An arginine on a strand near the N-terminus of L-2,4-diaminobutyric acid acetyltransferase, from Streptomyces regalis, marked the site approached by this nanobody. A lysine and a second arginine flanked it, and a helix bearing a tryptophan lay alongside. Every structure and binding outcome here was computed, with no measured affinities behind them.

Target: MKARLRHPHVQDGAAVWGLARDVGLADLDPSYSYLMWCRDFAATSVVARPTDGGAPLGFVTGYRRPEAADTLFVRQVAVARAARDQGLELAMLEWLAGNVPDLRYVETTVTPDDEPAARLFSAFAAANHGQPHRHALFAPDQFPDSHEPEILFRIRL

Starting nanobody: QVQLVESGGGVVQTGDSLMLSCTVSGHTSDIDMMGWFRQTPRKQREFVAAIYVDDGNTIYGNSVKGRFTVSRDNAKNMVYLRMNSLKPEDTAVYFCAVELEVDLGPSGPEIKRYWGQGTQVTVSS

Predicted complex (target, then binder):
């Protein structure tokens, strides 16, 4: 199957929300959030679509850190069931590294039980000839609800 | 494989216009995006402009938006960069680039991007 990887437009927001919902994304936001991601953070996000038309195969939402302009923070990664296990998540991260200008680092947070995310960002770091630098970013006591710690994965490009 | 050949570079004065051309040949059926990058000796390669093959949508780098226009000739697999109101800071080697559609499959996807050899643009004060 062939796909096109591109920055989103606001018109993609509904379909991106639908994909996030359909794959059971743990941090599903209201649909409003995906309109904002696809409008205001389009330049640091990516949507994969099949070349023959249809629903998105995957997306990555992210933003350039206000306090570190050389750093892309990845918020969410999602891939449709039909495109699973074909390396699309890694391809979207590599696409962003090559299509968002002036980056030196990619960051994300991973909870300890999210082994698929840890494997993905470790594979991304390996593709960039390194390993993620890891440290606890948000401790459980910073959350007003019951929440696991969030571990920062920081990857040099 | 895809081959790219740039032309149209040269020495011009501040305020002049120049048009670069790129001929794209080889296996062109899978091209998703055609575009232009530039590089000076002291800086990283900078994105300039691109055009999507399927719908003709264009994107521009902030430093050139409003002054440069990217376009293509569908029939000839050519991409152009019209550069207006040139400044000394536009002096660079300009590279034509294409990016292919991504193959999903058992061997995993690969981002494929091909570059021309570059053409020099020099803008005198």
């Amino acid at each position: 199957m062939k796909a096109r990887l591109r920055h989103p437009h606001v018109q993609d927001g509904a379909a991106v929300w639908g994909l996030a919902r359909d794959v059971g994304l743990a941090d599903l936001d209201p649909s409003y959030s995906y309109l904002m991601w696809c409008r205001d953070f389009a330049a640091t996000s990516v949507v994969a679509r099949p070349t023959d038309g249809g629903a998105p195969l995957g997306f990555v939402t992210g933003y350039r850190r206000p306090e570190a302009a050389d750093t892309l923070f990845v918020r969410q990664v999602a891939v449709a069931r039909a495109a699973r296990d074909q390396g699309l998540e890694l391809a979207m991260l590599e696409w962003l590294a090559g299509n968002v200008p002036d980056l030196r680092y990619v960051e994300t947070t991973v909870t300890p039980d999210d082994e698929p995310a840890a494997r993905l960002f470790s594979a991304f770091a390996a593709a960039n000839h390194g390993q993620p630098h890891r440290h606890a970013l948000f401790a459980p006591d910073q959350f007003p609800d019951s929440h696991e710690p969030e571990i920062l994965f920081r990857i040099r490009l | 494989q895809v081959q790219l050949v740039e032309s149209g570079g040269g020495v011009v004065q501040t305020g002049d216009s120049l048009m670069l051309s790129c001929t794209v040949s080889g296996h062109t059926s899978d091209i998703d995006m055609m575009g232009w990058f530039r590089q000076t000796p002291r800086k990283q390669r900078e994105f300039v402009a691109a055009i999507y093959v399927d719908d003709g949508n264009t994107i521009y780098g902030n430093s050139v938006k409003g002054r440069f226009t990217v376009s293509r000739d569908n029939a000839k697999n050519m991409v152009y960069l019209r550069m207006n109101s040139l400044k000394p800071e536009d002096t660079a080697v300009y590279f034509c680039a294409v990016e292919l559609e991504v193959d999903l499959g058992p061997s995993g996807p690969e981002i494929k991007r091909y570059w021309g050899q570059g053409t020099q643009v020099t803008v005198s004060s």

Numbering runs sequentially along each chain, without an antibody scheme. Acidic residues in all three of the binder's CDRs met the target's Lys2, Arg4 and Arg6, while CDR3 also lay against the helix. Each trial altered the incumbent, the best design so far, beginning with this one.

## Trial 1

The variant with Tyr52 to Glu and Leu104 to Thr was predicted to bind far worse than the incumbent. In CDR2, Tyr52 had rested against the target's Arg6. In CDR3, Leu104 had nestled among the target's Met1, Ala3, Gln86 and Leu88, with a backbone hydrogen bond to Met1. No reliable pose emerged, and either loss of hydrophobic surface could have been responsible.

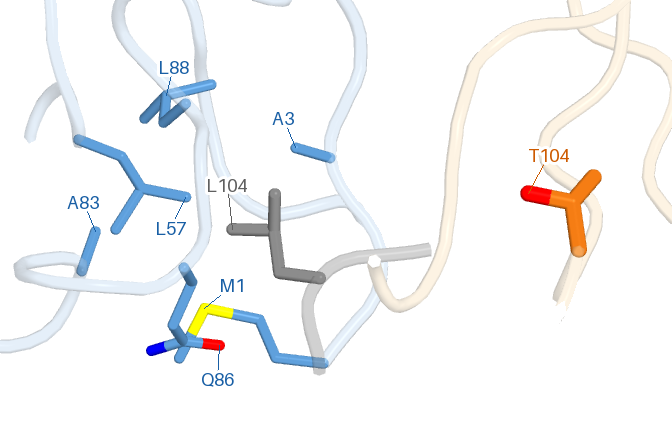
Leu104 to Thr near target Met1, Ala3, Gln86 and Leu88, with the old side chain gray, the new one orange and the target's residues blue. Each close-up shows one of several predicted models, with close polar atoms joined by dashes; the text counts only contacts that most of the models share.

## Trial 2

With Asp32 to Tyr and Leu104 to Gly, predicted binding weakened sharply. Asp32, in CDR1, had formed salt bridges with the target's Arg4 and Arg6. Tyrosine lacks that charge, and glycine has no side chain to fill the leucine's niche. The variant could not be placed with confidence.

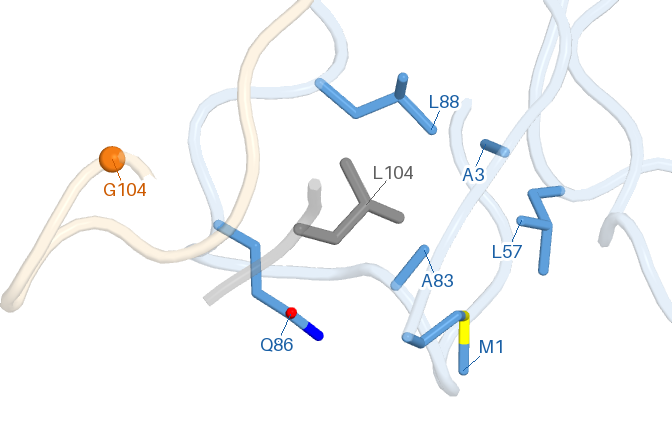
Leu104 to Gly, with target Met1, Ala3, Gln86 and Leu88.

## Trial 3

Under Pro109 to Ser, modelled binding was far worse. This CDR3 proline had lain against the target's Gln86, Gly87 and Ala91, where a loop enters the helix. A polar hydroxyl may have suited that surface poorly, though no dependable pose was available to show it.

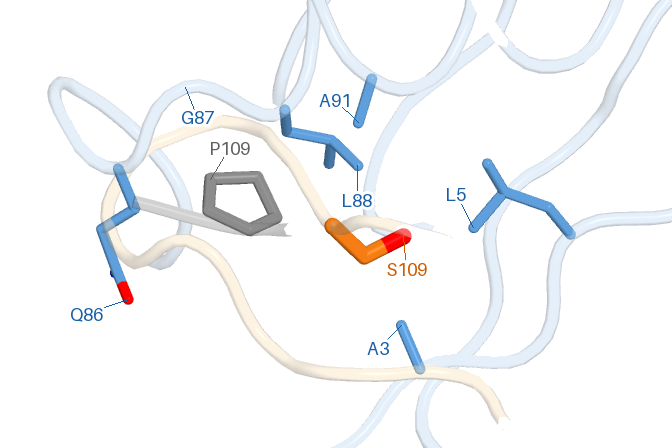
Pro109 to Ser, with target Gln86, Gly87, Leu88 and Ala91.

## Trial 4

Asp30 to Glu with Ile111 to Glu produced much weaker predicted binding. Asp30, in CDR1, had paired with the target's Lys2, and Ile111, in CDR3, had leaned on its Trp95. The first substitution kept the charge, while the second put a carboxylate where an aromatic ring had met hydrocarbon. The latter seemed the likelier problem, but the pose was uncertain and neither was tried alone.

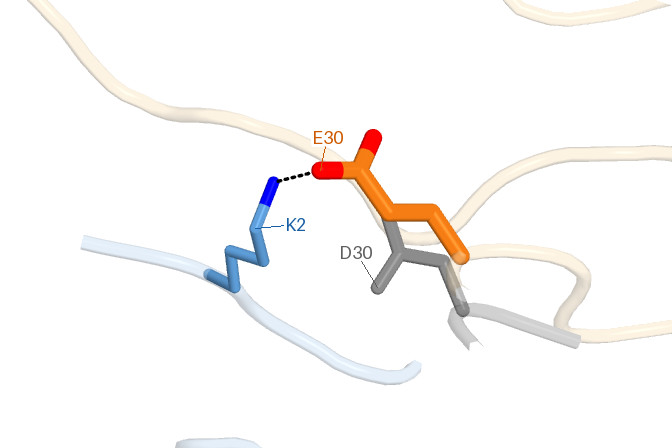
Asp30 to Glu, with target Lys2.

## Trial 5

The complex bearing Gly108 to Glu and Pro109 to Leu was expected to be far looser. Gly108 had only grazed the target's Gln86. Two larger side chains may have crowded this turn of CDR3 or altered its shape, and no convincing arrangement was found.

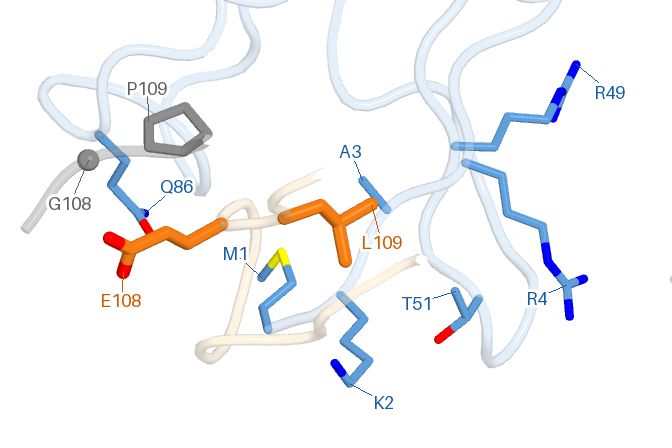
Gly108 to Glu and Pro109 to Leu, with target Met1, Lys2, Arg4 and Gln86.

## Trial 6

Incorporating Gly108 to Leu and Pro109 to Leu reduced predicted affinity. The drop was less severe than with glutamate at 108, but the pose was again unreliable. Added bulk near the target's Gln86 and Gly87 plausibly hurt in both trials.

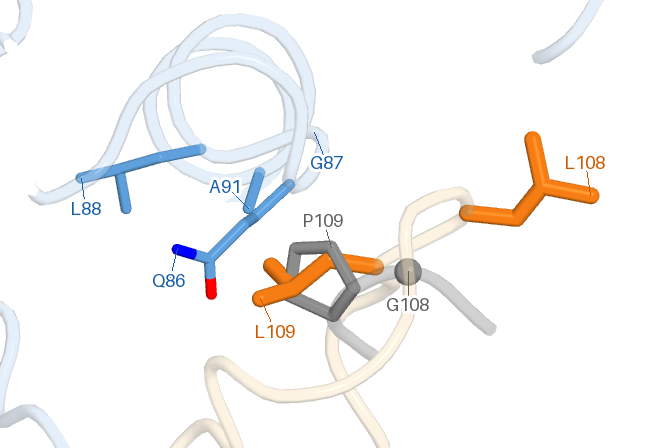
Gly108 to Leu and Pro109 to Leu, with target Gln86, Gly87, Leu88 and Ala91.

## Trial 7

The variant with Tyr52 to Asp and Val102 to Ala was judged far worse in computed binding, and its placement was uncertain. Val102, in CDR3, had made a backbone hydrogen bond to the target's Ala3 and touched Leu5. Alanine can keep such a bond but offers less packing surface. Aspartate at 52, like glutamate earlier, did not rescue its variant despite the nearby target Arg6.

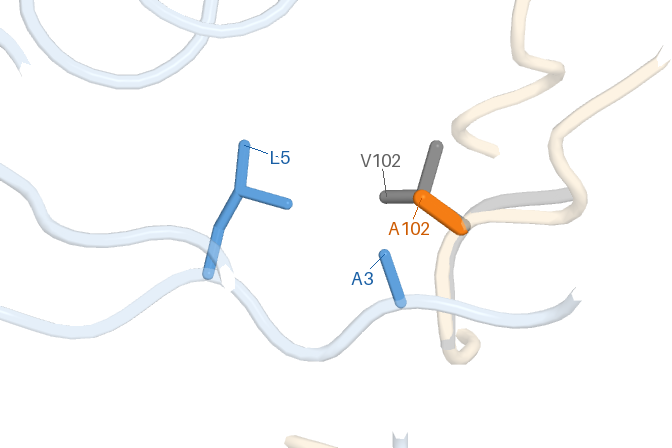
Val102 to Ala, with target Ala3 and Leu5.

## Trial 8

With Pro109 to Ala, predicted binding improved, and this design became the incumbent. Ala109 stayed against the target's Gly87 and gained a backbone hydrogen bond with Gln86. The binder's Ile111 now reached target Ala91, and its Arg113 bonded to the backbone of Gly98. In exchange, the binder's Asp103 and Leu104 lost packing against Lys2 and Gln86, respectively.

Unlike proline, alanine has a backbone NH to donate. So does serine, however, which suggests that a small, nonpolar side chain also mattered.

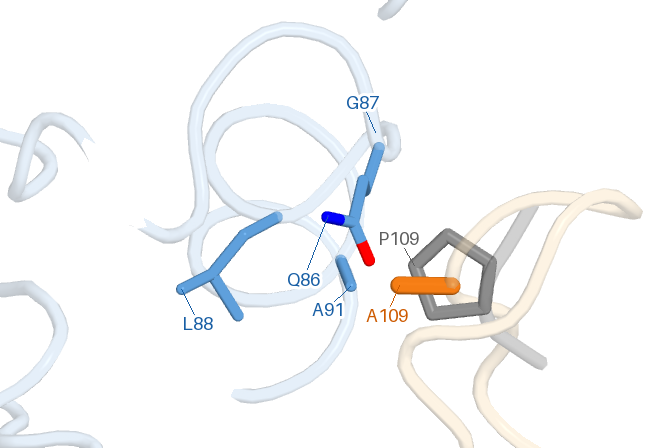
Pro109 to Ala, with target Gln86, Gly87, Leu88 and Ala91.

## Trial 9

Under Asp54 to Asn and Arg113 to Pro, modelled binding was far worse, with no trustworthy pose. Asp54, in CDR2, had formed salt bridges with the target's Arg4 and Arg6, which neutral asparagine cannot do. Proline could not replace the arginine's bond to target Gly98 and may also have distorted CDR3.

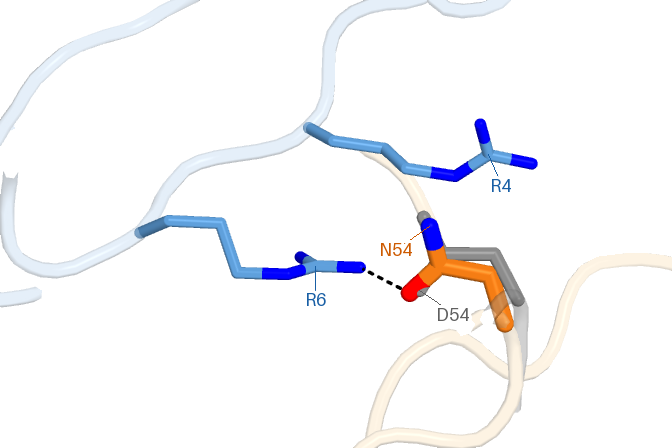
Asp54 to Asn, with target Arg4 and Arg6.

## Trial 10

Tyr52 to Leu produced much weaker predicted binding. The nanobody adopted a different pose, with Leu52 against the target's His135, Ala136 and Ile151 instead of Arg6. In this background, the aromatic ring may have helped hold the original arrangement.

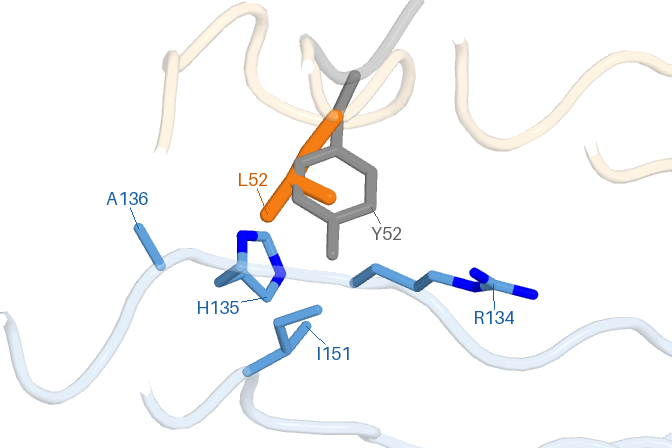
Tyr52 to Leu, with target Arg134, His135, Ala136 and Ile151.

## Trial 11

The complex bearing Ile59 to Val was expected to be about as tight as before, so the incumbent stayed. Ile59, in CDR2, had merely brushed the target's His7, and valine made no consistent contact. The binder's Ile111 also lost its contact with target Glu94. Both contacts appeared peripheral.

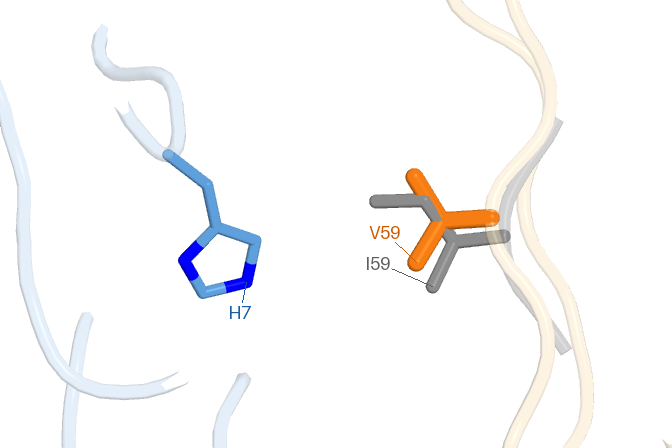
Ile59 to Val, with target His7.

## Trial 12

Incorporating Glu101 to Arg greatly reduced predicted affinity and left the pose unresolved. This CDR3 glutamate had packed against the target's Lys2 and Thr51 and formed a salt bridge with Arg4. A long, positive side chain between those basic residues was probably repelled.

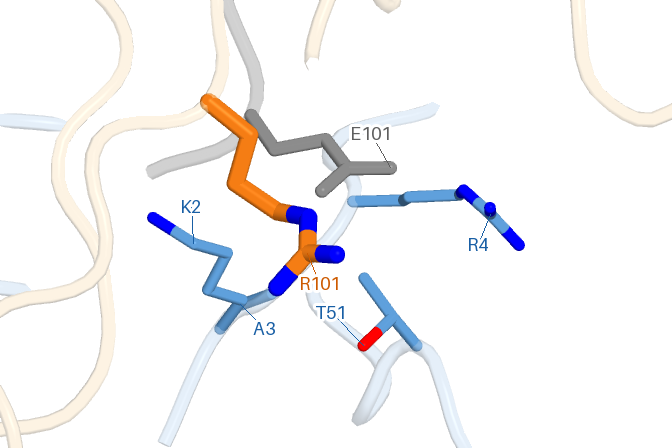
Glu101 to Arg, with target Lys2, Ala3, Arg4 and Thr51.

## Trial 13

The variant with Glu101 to Leu and Asp103 to Pro was predicted to bind far worse and could not be reliably positioned. It gave up two salt bridges, from 101 to the target's Arg4 and from 103 to its Lys2. Proline may also have strained the backbone between the binder's Val102 and Leu104, both hydrogen-bonded to the target.

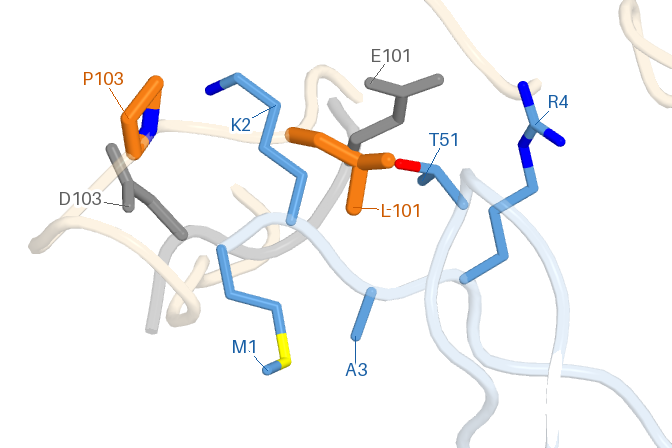
Glu101 to Leu and Asp103 to Pro, with target Met1, Lys2, Ala3, Arg4 and Thr51.

## Trial 14

With Asp32 to Glu, computed binding weakened sharply and no firm pose remained. The charge was unchanged and the side chain only one methylene longer. Bridging the target's Arg4 and Arg6 therefore seemed to depend on reach as well as charge.

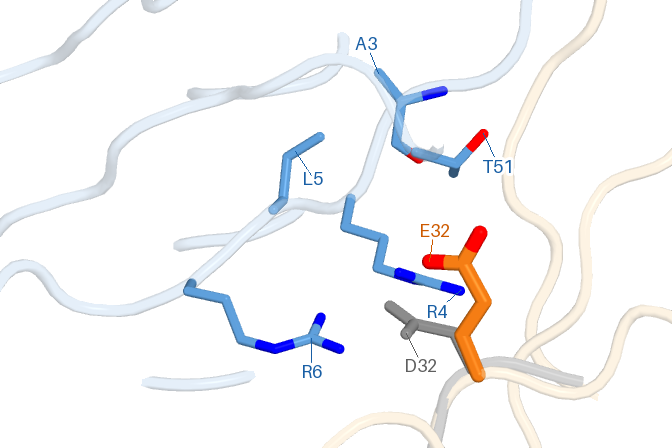
Asp32 to Glu, with target Arg4, Leu5 and Arg6.

## Trial 15

Under Asp32 to Lys and Ile111 to Val, modelled binding was far worse, again without a credible pose. Lysine brought positive charge toward the target's Arg4 and Arg6, while valine trimmed a side chain that had touched Ala91, Glu94 and Trp95. The charge reversal was the stronger suspect, given the sensitivity of position 32.

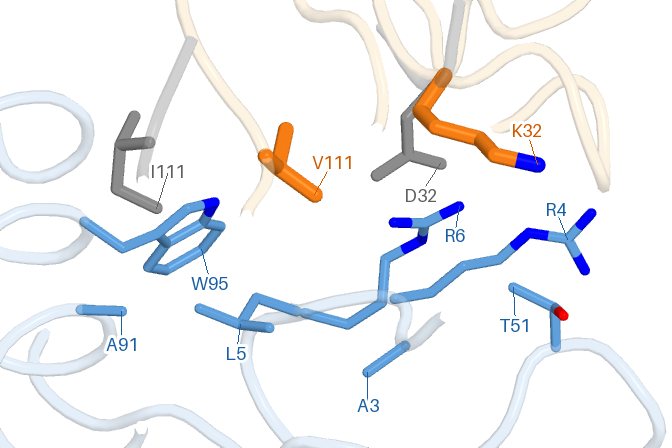
Asp32 to Lys and Ile111 to Val, with target Arg4, Arg6, Ala91 and Trp95.

## Trial 16

Asp103 to Tyr with Leu104 to Gly produced much weaker predicted binding and an uncertain placement. The pair removed the charge facing the target's Lys2 and the side chain touching Met1 and Leu88. Every variant lacking Leu104 had fared badly, though each carried a second substitution.

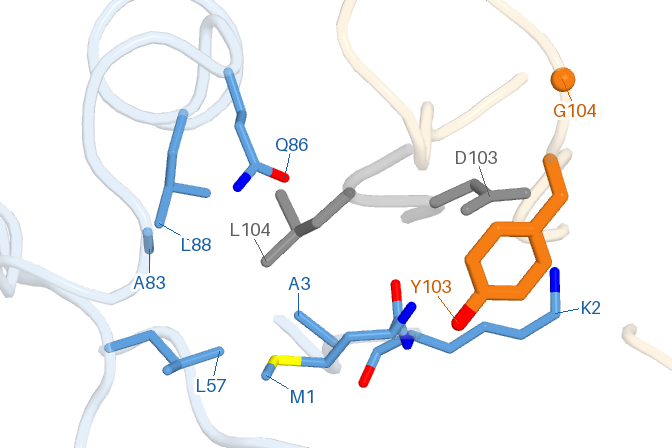
Asp103 to Tyr and Leu104 to Gly, with target Met1, Lys2, Ala3 and Leu88.

## Trial 17

The complex bearing Glu101 to Leu and Arg113 to Lys was expected to be tighter, and this design became the incumbent. Leu101 packed against the target's Arg4 and Thr51, plausibly using the hydrocarbon part of the arginine in place of the salt bridge. Lys113 only skimmed target Gly98, losing the hydrogen bond. Neither substitution could be credited alone, but the tolerance of Leu101 pointed to Pro103 as the likelier problem in trial 13.

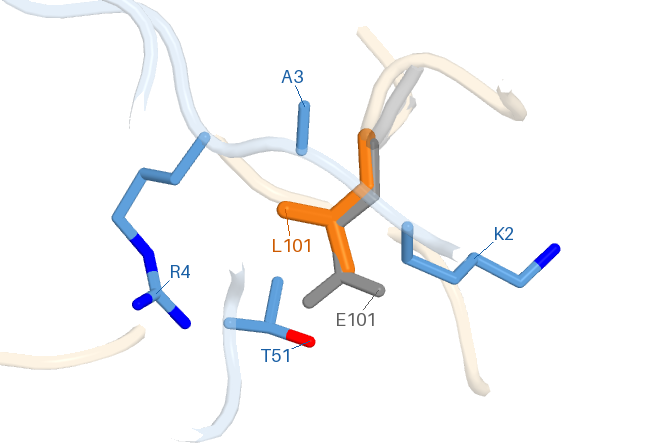
Glu101 to Leu, with target Lys2, Ala3, Arg4 and Thr51.

## Trial 18

Incorporating Met33 to Arg and Tyr52 to Leu raised predicted affinity, and both were kept. Met33, in CDR1, had scarcely reached the target's Asn99, whereas Arg33 hydrogen-bonded to it, despite lying near the like charge of target Arg6. Leu52 packed against Arg6 as tyrosine had, and the binder's Asp103 regained packing against Lys2.

Leu52 had accompanied a changed pose in trial 10, so its effect depended on context. Arg33 may have steadied the interface, but the substitutions at 101 and 113 had also arrived since then.

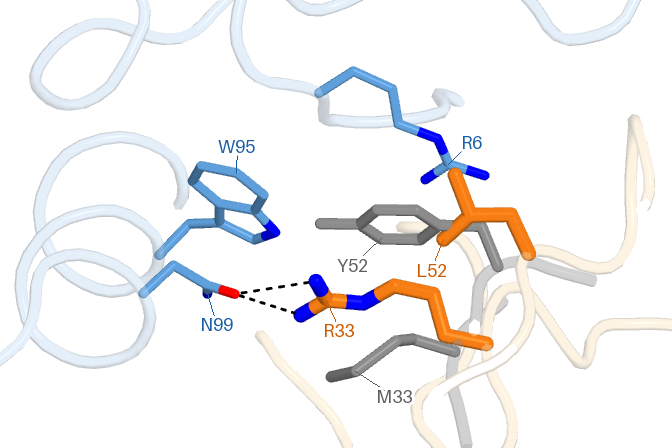
Met33 to Arg and Tyr52 to Leu, with target Arg6, Trp95 and Asn99.

## The resulting design

The best design overall came from trial 18 and carried Arg33, Leu52, Leu101, Ala109 and Lys113. It was predicted to bind far better than the start, with a confidently modelled interface.

Final nanobody: QVQLVESGGGVVQTGDSLMLSCTVSGHTSDIDRMGWFRQTPRKQREFVAAILVDDGNTIYGNSVKGRFTVSRDNAKNMVYLRMNSLKPEDTAVYFCAVELLVDLGPSGAEIKKYWGQGTQVTVSS

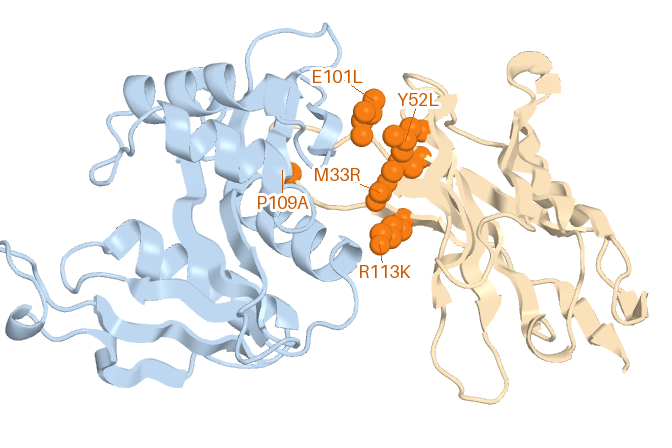
The whole final complex, with the target pale blue, the binder pale orange and the side chains that differ from the start as orange spheres.

## What the target wanted

The predictions favored acidic partners for the target's basic strand, with binder Asp32 and Asp54 facing Arg4 and Arg6, and Asp30 and Asp103 facing Lys2. Only position 32 was tested alone, and even glutamate was disfavored there.

They also favored a largely nonpolar CDR3 lying close to the target. The binder's Val102 and Leu104 combined backbone bonds with packing at the N-terminus, Ala109 fitted against Gly87, and Ile111 covered Ala91 and Trp95, with Glu99 hydrogen-bonding to that tryptophan. Leu101, Arg33 and Leu52 suited the site in the combinations tried.

The predictions argued against arginine at binder position 101, serine at 109, and Leu52 without its later companions. Less directly, they warned against bulk at 108 and 109, proline at 103 or 113, acids at 52 or 111, and smaller side chains at 102 or 104.